The target is a DUF7673 domain-containing protein from Alphaproteobacteria, and the sequence used here may be just one domain of it. Its binding site is a largely hydrophobic patch of helices, bordered by loops and a few charged side chains.

Target sequence: MNETGNISHSDAQAALDRLLPLALSDTGQSRITANFLLAWWNAHDHGGFDIADLFSVDRAVADDMACLFAFLGQHGGAVYADAFGRRAEMVKLIRLWRNADVEAAE

The starting design, a 66-residue minibinder: SNRPLTDAERDRLLRFFRSQFGPYVEIDEPVLADLKRRIEGMNALEAVKVAMRALAELSAEAKRRQ

Predicted complex (target, then binder):
Amino acid sequence: MNETGNISHSDAQAALDRLLPLALSDTGQSRITANFLLAWWNAHDHGGFDIADLFSVDRAVADDMACLFAFLGQHGGAVYADAFGRRAEMVKLIRLWRNADVEAAE
Amino acid sequence: SNRPLTDAERDRLLRFFRSQFGPYVEIDEPVLADLKRRIEGMNALEAVKVAMRALAELSAEAKRRQ
Repeated sequence: MNETGNISHSDAQAALDRLLPLALSDTGQSRITANFLLAWWNAHDHGGFDIADLFSVDRAVADDMACLFAFLGQHGGAVYADAFGRRAEMVKLIRLWRNADVEAAE
Repeated sequence: SNRPLTDAERDRLLRFFRSQFGPYVEIDEPVLADLKRRIEGMNALEAVKVAMRALAELSAEAKRRQ
């Protein structure tokens, strides 16, 4: 139940769908955006997000990060890219930014 | 959807911040108390924006001292 009512699934979906194309490109903030998304998906295997990097992205990007983060913080259980239908895009981020083939794709 | 967070929700949110950002920025009791006061009366999105910026400032400041 979305008890807080402040961030809907569709709001989080929209934030993710703006962040993913940026993370998959090669602009100056793409690496930072990818670090954020991969930390959400599996920081243990793919590294955490250095919060100071919020100063190195556009305000709109930081706002989208905050939106997704607020959604995740409101939910007690794990919510991952599968819930948003974006697993394939997350796999691409690993290949692009961690210089590793995903074991399932080998 | 714009309603202020309850006291319990603020505590839960700040615990989540400590778990996620603790490796990168020291989040001790004074920092938690300050963040909780800053987000009083805020909805979830505004609270996250304020807290994330505050933690980012703390982390960046610590890095400049090194």

Target Ile51, Leu54, Phe55, Ala66 and Phe69 form the heart of the patch, with Asp50, Arg59 and Asp63 around it. The binder covers this surface with helices 1 and 3, while its N-terminal loop meets target Asn6. Nothing here was measured: every structure and outcome is a prediction. Each variant is built on, and compared with, the best design so far, called the working design.

The first variant, p.Phe16Tyr + p.Lys63Arg, is predicted to be affinity-neutral. In binder helix 1, Tyr16 keeps the old ring's contacts with target Phe69 and Gly73 but loses Leu72. In helix 3, Arg63 forms a salt bridge to target Asp50 just as lysine did. Both mutations preserve the basic chemistry, which may explain the tie. Neither is kept.

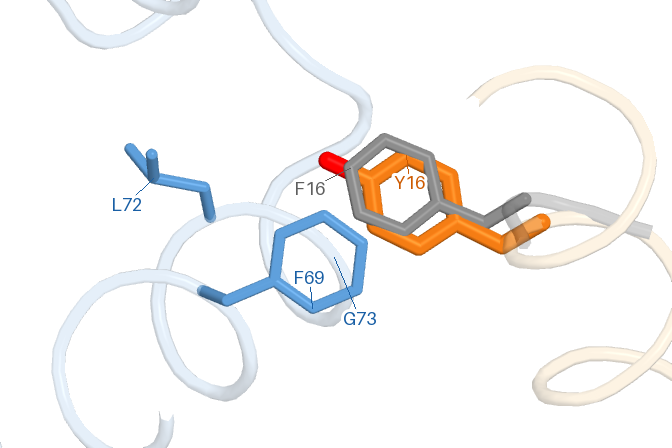
p.Phe16Tyr, with the old side chain in gray, the new one in orange, and target Phe69, Leu72 and Gly73 in blue. Throughout, dashed lines are the polar contacts of just the one model drawn; a bond that most other predictions lack is treated as absent in the text.

With p.Phe21Met + p.Leu55Met, binding is expected to decrease relative to the working design. Binder Phe21 rested against target Ile51 and Phe69, while Leu55 only grazed Ile51. The variant cannot be placed reliably on the target, so its contacts are unknown. A flexible methionine may be a poor substitute for a rigid ring, and the pair is dropped.

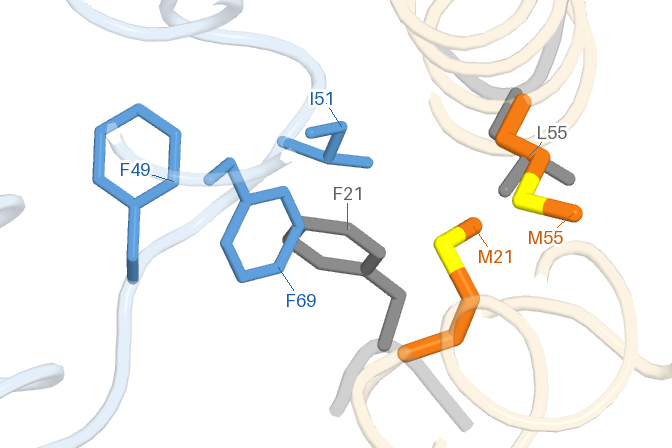
p.Phe21Met + p.Leu55Met beside target Phe49, Ile51 and Phe69.

The pair p.Leu45Arg + p.Glu57Phe is predicted to underperform the working design and is set aside. Both sit in binder helix 3, where Leu45 lay against target Ala66 and Cys67, and Glu57 against Phe55. No dependable complex emerges. Putting a charge on that nonpolar surface could be costly, though the new phenylalanine may also contribute.

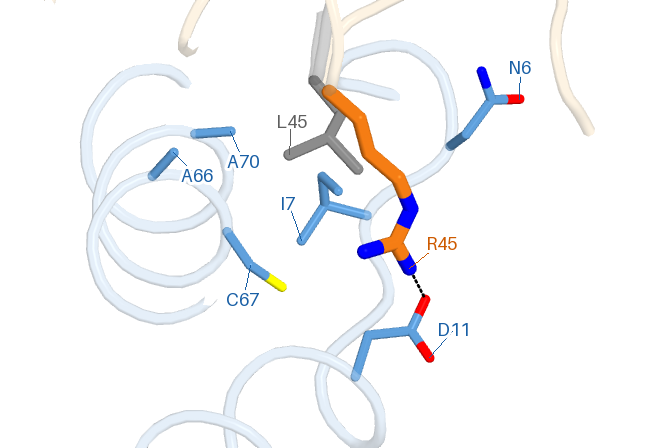
p.Leu45Arg near target Asn6, Ala66, Cys67 and Ala70.

At the binder's N-terminus, p.Ser1Tyr + p.Asn2Glu is computed to be affinity-neutral. Ser1 brushed target Gly5 and Asn6, and Tyr1 brushes only Asn6. Position 2 loses its backbone hydrogen bond to target Asn6 at no apparent cost, suggesting that the tip of this loop contributes little. The working design is unchanged.

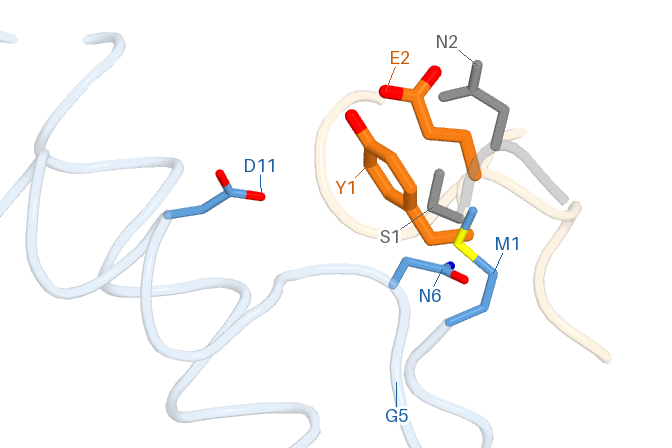
p.Ser1Tyr + p.Asn2Glu with target Met1, Gly5, Asn6 and Asp11.

Once p.Leu45Ala + p.Ala60Gly is introduced, binding is expected to fall. The mutations trim binder side chains that met target Ala66 and Cys67, and Phe55, respectively. With no trustworthy model of the complex, the explanation rests on general chemistry: alanine covers less surface than leucine, and glycine tends to destabilize helices. Both are discarded.

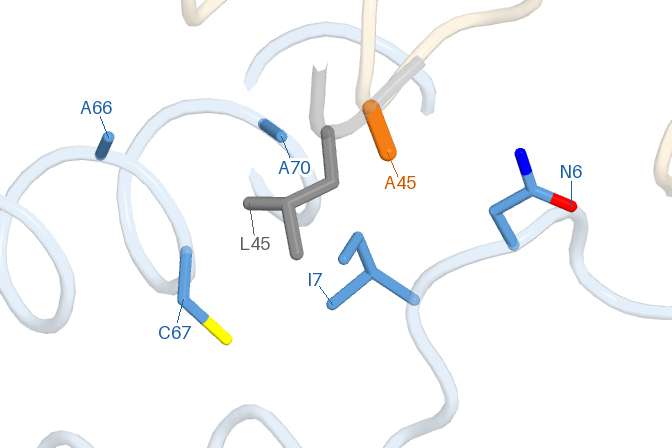
p.Leu45Ala facing target Ala66, Cys67 and Ala70.

The variant p.Tyr24Gly + p.Arg53His matches the working design in predicted binding and is not adopted. The binder's loop residue Tyr24 lay along target Gly48, Phe49 and Asp50, whereas glycine makes no lasting contact. Binder Asn2, Gln20 and Met52 also lose contacts. His53, however, removes a positive charge near target Arg59 and settles against Phe55, so gains and losses may cancel.

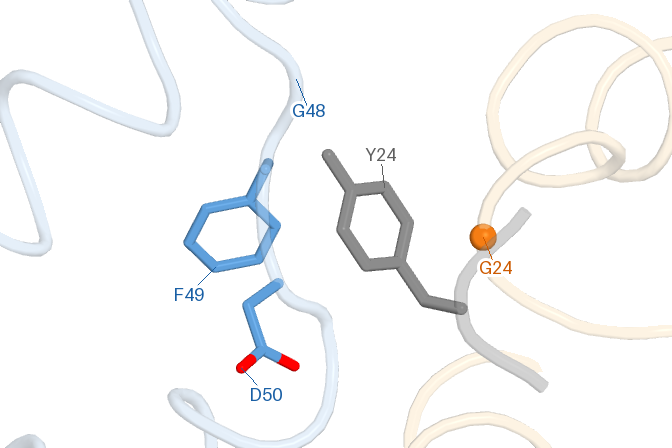
p.Tyr24Gly alongside target Gly48, Phe49 and Asp50.

The combination p.Phe16Leu + p.Ala60Arg is predicted to be strongly affinity-enhancing. Binder Leu16 still meets target Phe69 but gives up Leu72 and Gly73, while Arg60 takes over alanine's contact with Phe55. Elsewhere, binder Leu55 closes against target Ile51, and Ser1 replaces Asn2 in hydrogen bonding to target Asn6. Leucine may fit more comfortably, and arginine's long chain may cover the aromatic ring better, but their effects cannot be separated. This becomes the working design.

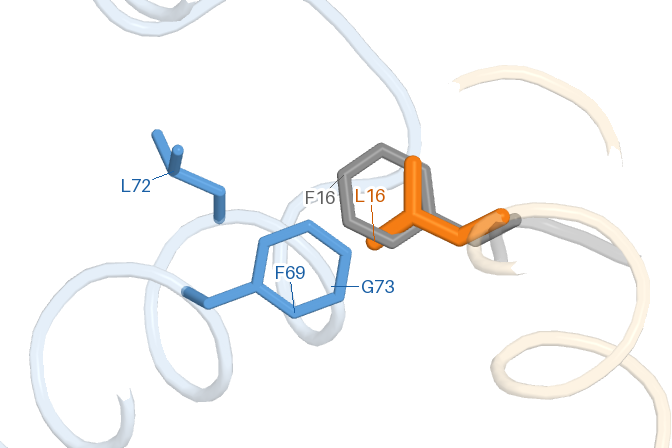
p.Phe16Leu next to target Phe69, Leu72 and Gly73.

With p.Arg53Tyr + p.Arg60Phe, binding is expected to drop sharply, and the pair is rejected. Binder Tyr53 escapes the like charge of target Arg59 and touches Leu54 and Phe55, while Phe60 stays on Phe55. These contacts look reasonable and do not explain the drop. Farther away, binder Ser1 and Tyr24 lose their hydrogen bonds to target Asn6 and Gly48, perhaps reflecting a shifted fit.

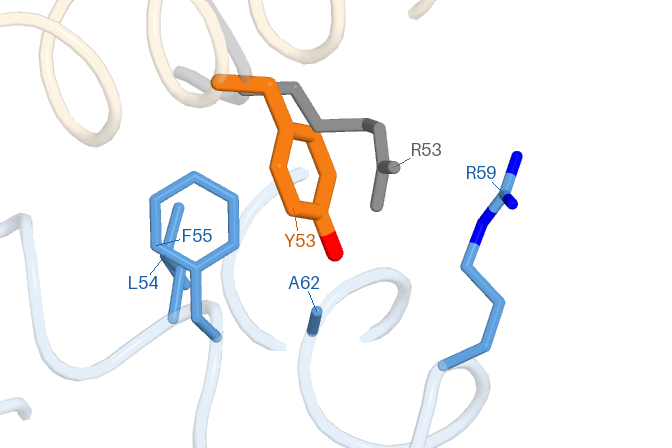
p.Arg53Tyr among target Leu54, Phe55, Arg59 and Ala62.

The pair p.Leu16Thr + p.Met52Phe trails the working design in predicted binding and is not kept. Binder Thr16 still touches target Phe69. In helix 3, Phe52 retains methionine's contacts with target Ile51, Leu54, Ala66 and Phe69 and adds Met65, while binder Ser1 loses its hydrogen bond. Threonine, more polar and less suited to helices than leucine, is a plausible liability.

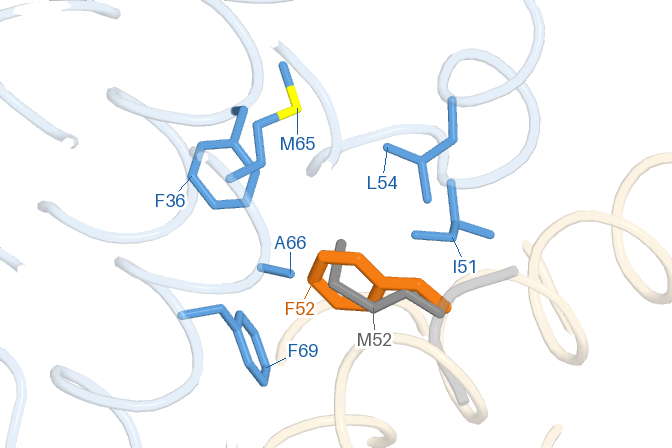
p.Met52Phe surrounded by target Phe36, Ile51, Leu54, Met65, Ala66 and Phe69.

The prediction for p.Tyr24Phe + p.Ser59Arg is affinity-reducing, so the working design stands. Binder Phe24 keeps the ring's packing but lacks the hydroxyl that bonded to the backbone of target Gly48. In helix 3, Ser59 touched only target Ala52, whereas Arg59 also reaches Ile51 and forms a salt bridge with Asp50. The lost hydrogen bond may outweigh these additions, or arginine may crowd the site.

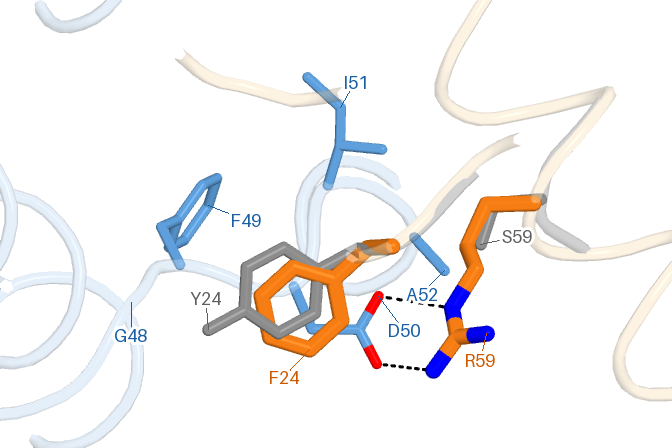
p.Tyr24Phe + p.Ser59Arg along target Gly48 through Ala52.

Once p.Leu16Phe + p.Asn43Thr is made, binding is expected to decrease steeply. The restored binder Phe16 again spans target Phe69, Leu72 and Gly73, loop position 43 loses a faint contact with target Asn6, and binder Arg53 gains one with Phe55. The larger ring may seat helix 1 less well, although changing the residue just before helix 3 could matter too. Neither mutation is retained.

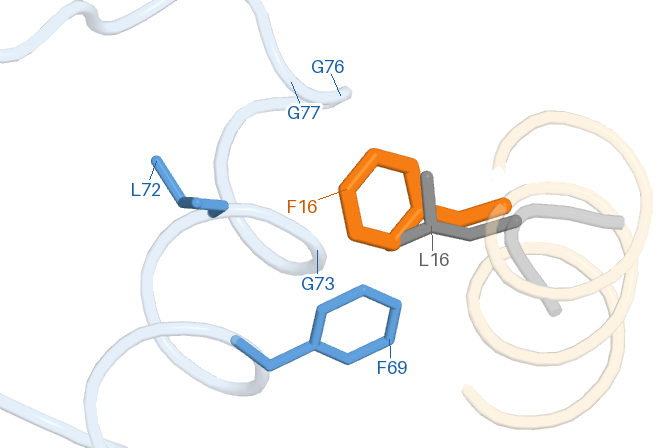
p.Leu16Phe with target Phe69, Leu72, Gly73, Gly76 and Gly77.

The variant p.Arg12Leu + p.Tyr24Ser is predicted to fall far behind the working design and is dropped. In binder helix 1, Arg12 only skimmed target Gly73, Gln74 and Gly76, while Tyr24 supplied packing and a hydrogen bond at the target's Gly48 loop. The new binding geometry is uncertain. Serine is probably too short to do tyrosine's job, yet glycine was tolerated in another combination, so context seems to matter.

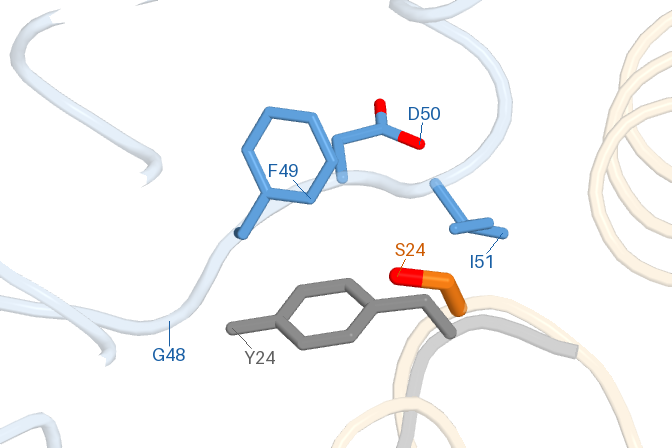
p.Tyr24Ser beside target Gly48, Phe49, Asp50 and Ile51.

The combination p.Gln20Ser + p.Met52Phe is computed to be affinity-enhancing and becomes the working design. In binder helix 1, Ser20 touches target Phe69 as glutamine did. Phe52 again adds target Met65 to its hydrophobic neighbors, plausibly filling the space better. The same ring lost ground when paired with Thr16, so its partner appears to matter: threonine may have masked a benefit, or serine may supply or enable one.

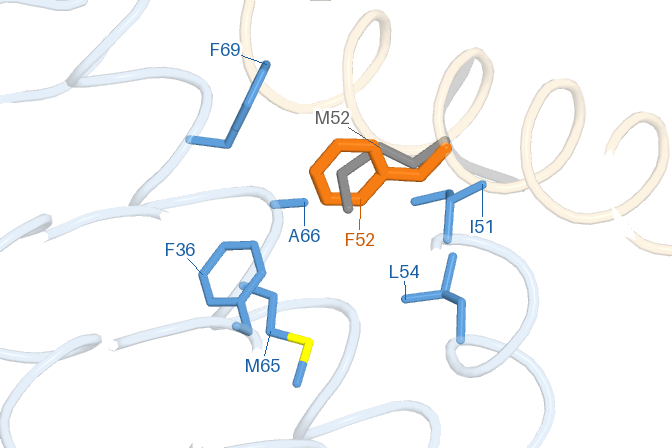
p.Met52Phe amid target Ile51, Leu54, Met65, Ala66 and Phe69.

With p.Phe17Leu + p.Ser59Leu, binding is expected to weaken greatly, and neither mutation goes forward. Binder Phe17 leaned on target Phe69 from helix 1, and Ser59 sat against target Ala52. No reliable placement is found for the variant. Losing an aromatic partner for Phe69 and crowding Ala52 are both possible causes.

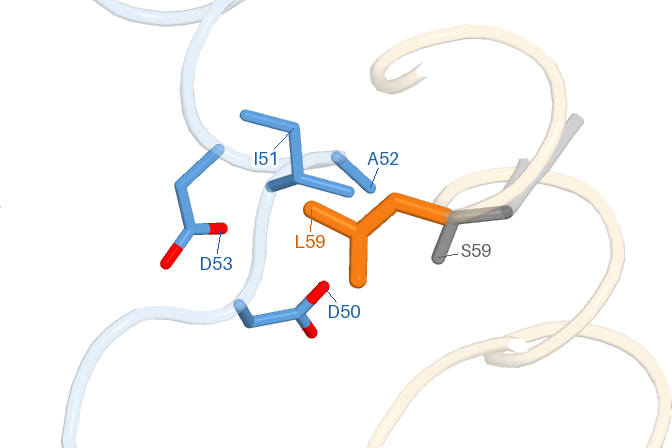
p.Ser59Leu, laid onto the earlier design's pose, with target Asp50, Ile51, Ala52 and Asp53.

The pair p.Phe21Tyr + p.Phe52Ile is predicted to underperform the working design by a wide margin and is discarded. Both binder rings contacted target Ile51 and Phe69, but the new complex is too uncertain to read. Tyrosine may bring a hydroxyl into nonpolar surroundings, and branched isoleucine may lack the reach of either methionine or phenylalanine.

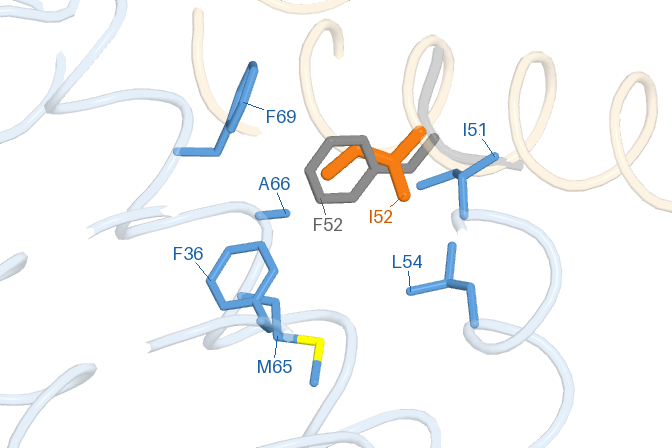
p.Phe52Ile, overlaid on the earlier design's pose, with target Ile51, Leu54, Met65 and Phe69.

The double reversion p.Leu16Phe + p.Arg60Ala is predicted to be strongly affinity-reducing and is not kept. Binder Leu16 by now touches target Phe69 and Leu72, and phenylalanine extends this to Gly73 and Gly77. Ala60 only grazes target Ala52 and Phe55, and binder Ser59 loses its contact with Ala52. Helix 3 appears to lose some grip, and the extra contacts at position 16 do not compensate.

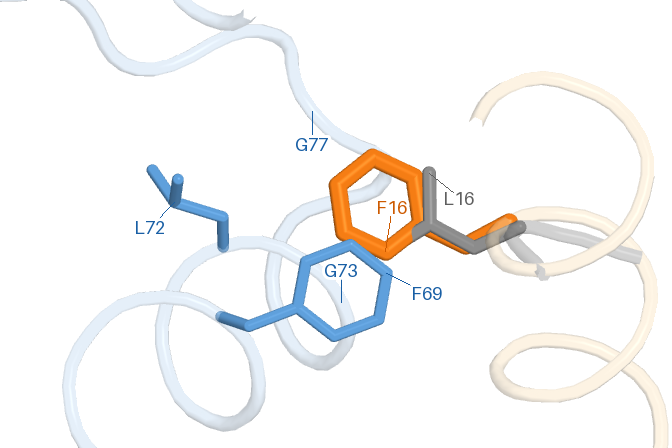
p.Leu16Phe near target Phe69, Leu72, Gly73 and Gly77.

The best design overall carries p.Phe16Leu + p.Gln20Ser + p.Met52Phe + p.Ala60Arg. It is predicted to bind far better than the start, and its interface is modelled with confidence.

Final sequence: SNRPLTDAERDRLLRLFRSSFGPYVEIDEPVLADLKRRIEGMNALEAVKVAFRALAELSREAKRRQ

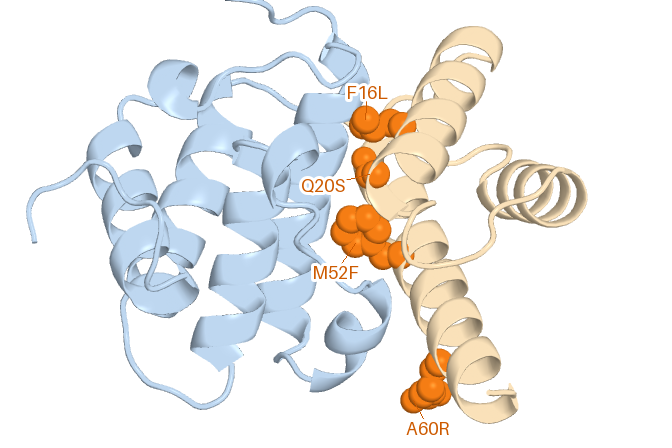
The final complex, with the target in pale blue, the binder in pale orange and the side chains that differ from the start as orange spheres.

For this target, the predictions favor a well-fitted hydrophobic center. Binder Phe17, Phe21 and Phe52 gather around target Phe69, Leu45 and Val48 cover Ala66, and Leu55 and Ala56 meet Ile51. The best combinations have leucine at binder position 16, serine at 20 and 59, and arginine at 60 against target Phe55. Around the rim, binder Tyr24 hydrogen bonds to target Gly48, Lys49 and Lys63 pair with target Asp63 and Asp50, and Arg3 and Ala44 hold target Asn6.

Because mutations came in pairs, advice on any one position remains an inference. Still, the predictions argue against returning a ring to binder position 16, replacing the phenylalanines at 17 or 21, shrinking or charging 45, putting isoleucine at 52, enlarging 59, or giving up Arg60. Several variants gain contacts yet lose predicted affinity, so the side chains to favor are those that suit the shape of this patch, even when a larger one would touch more of it.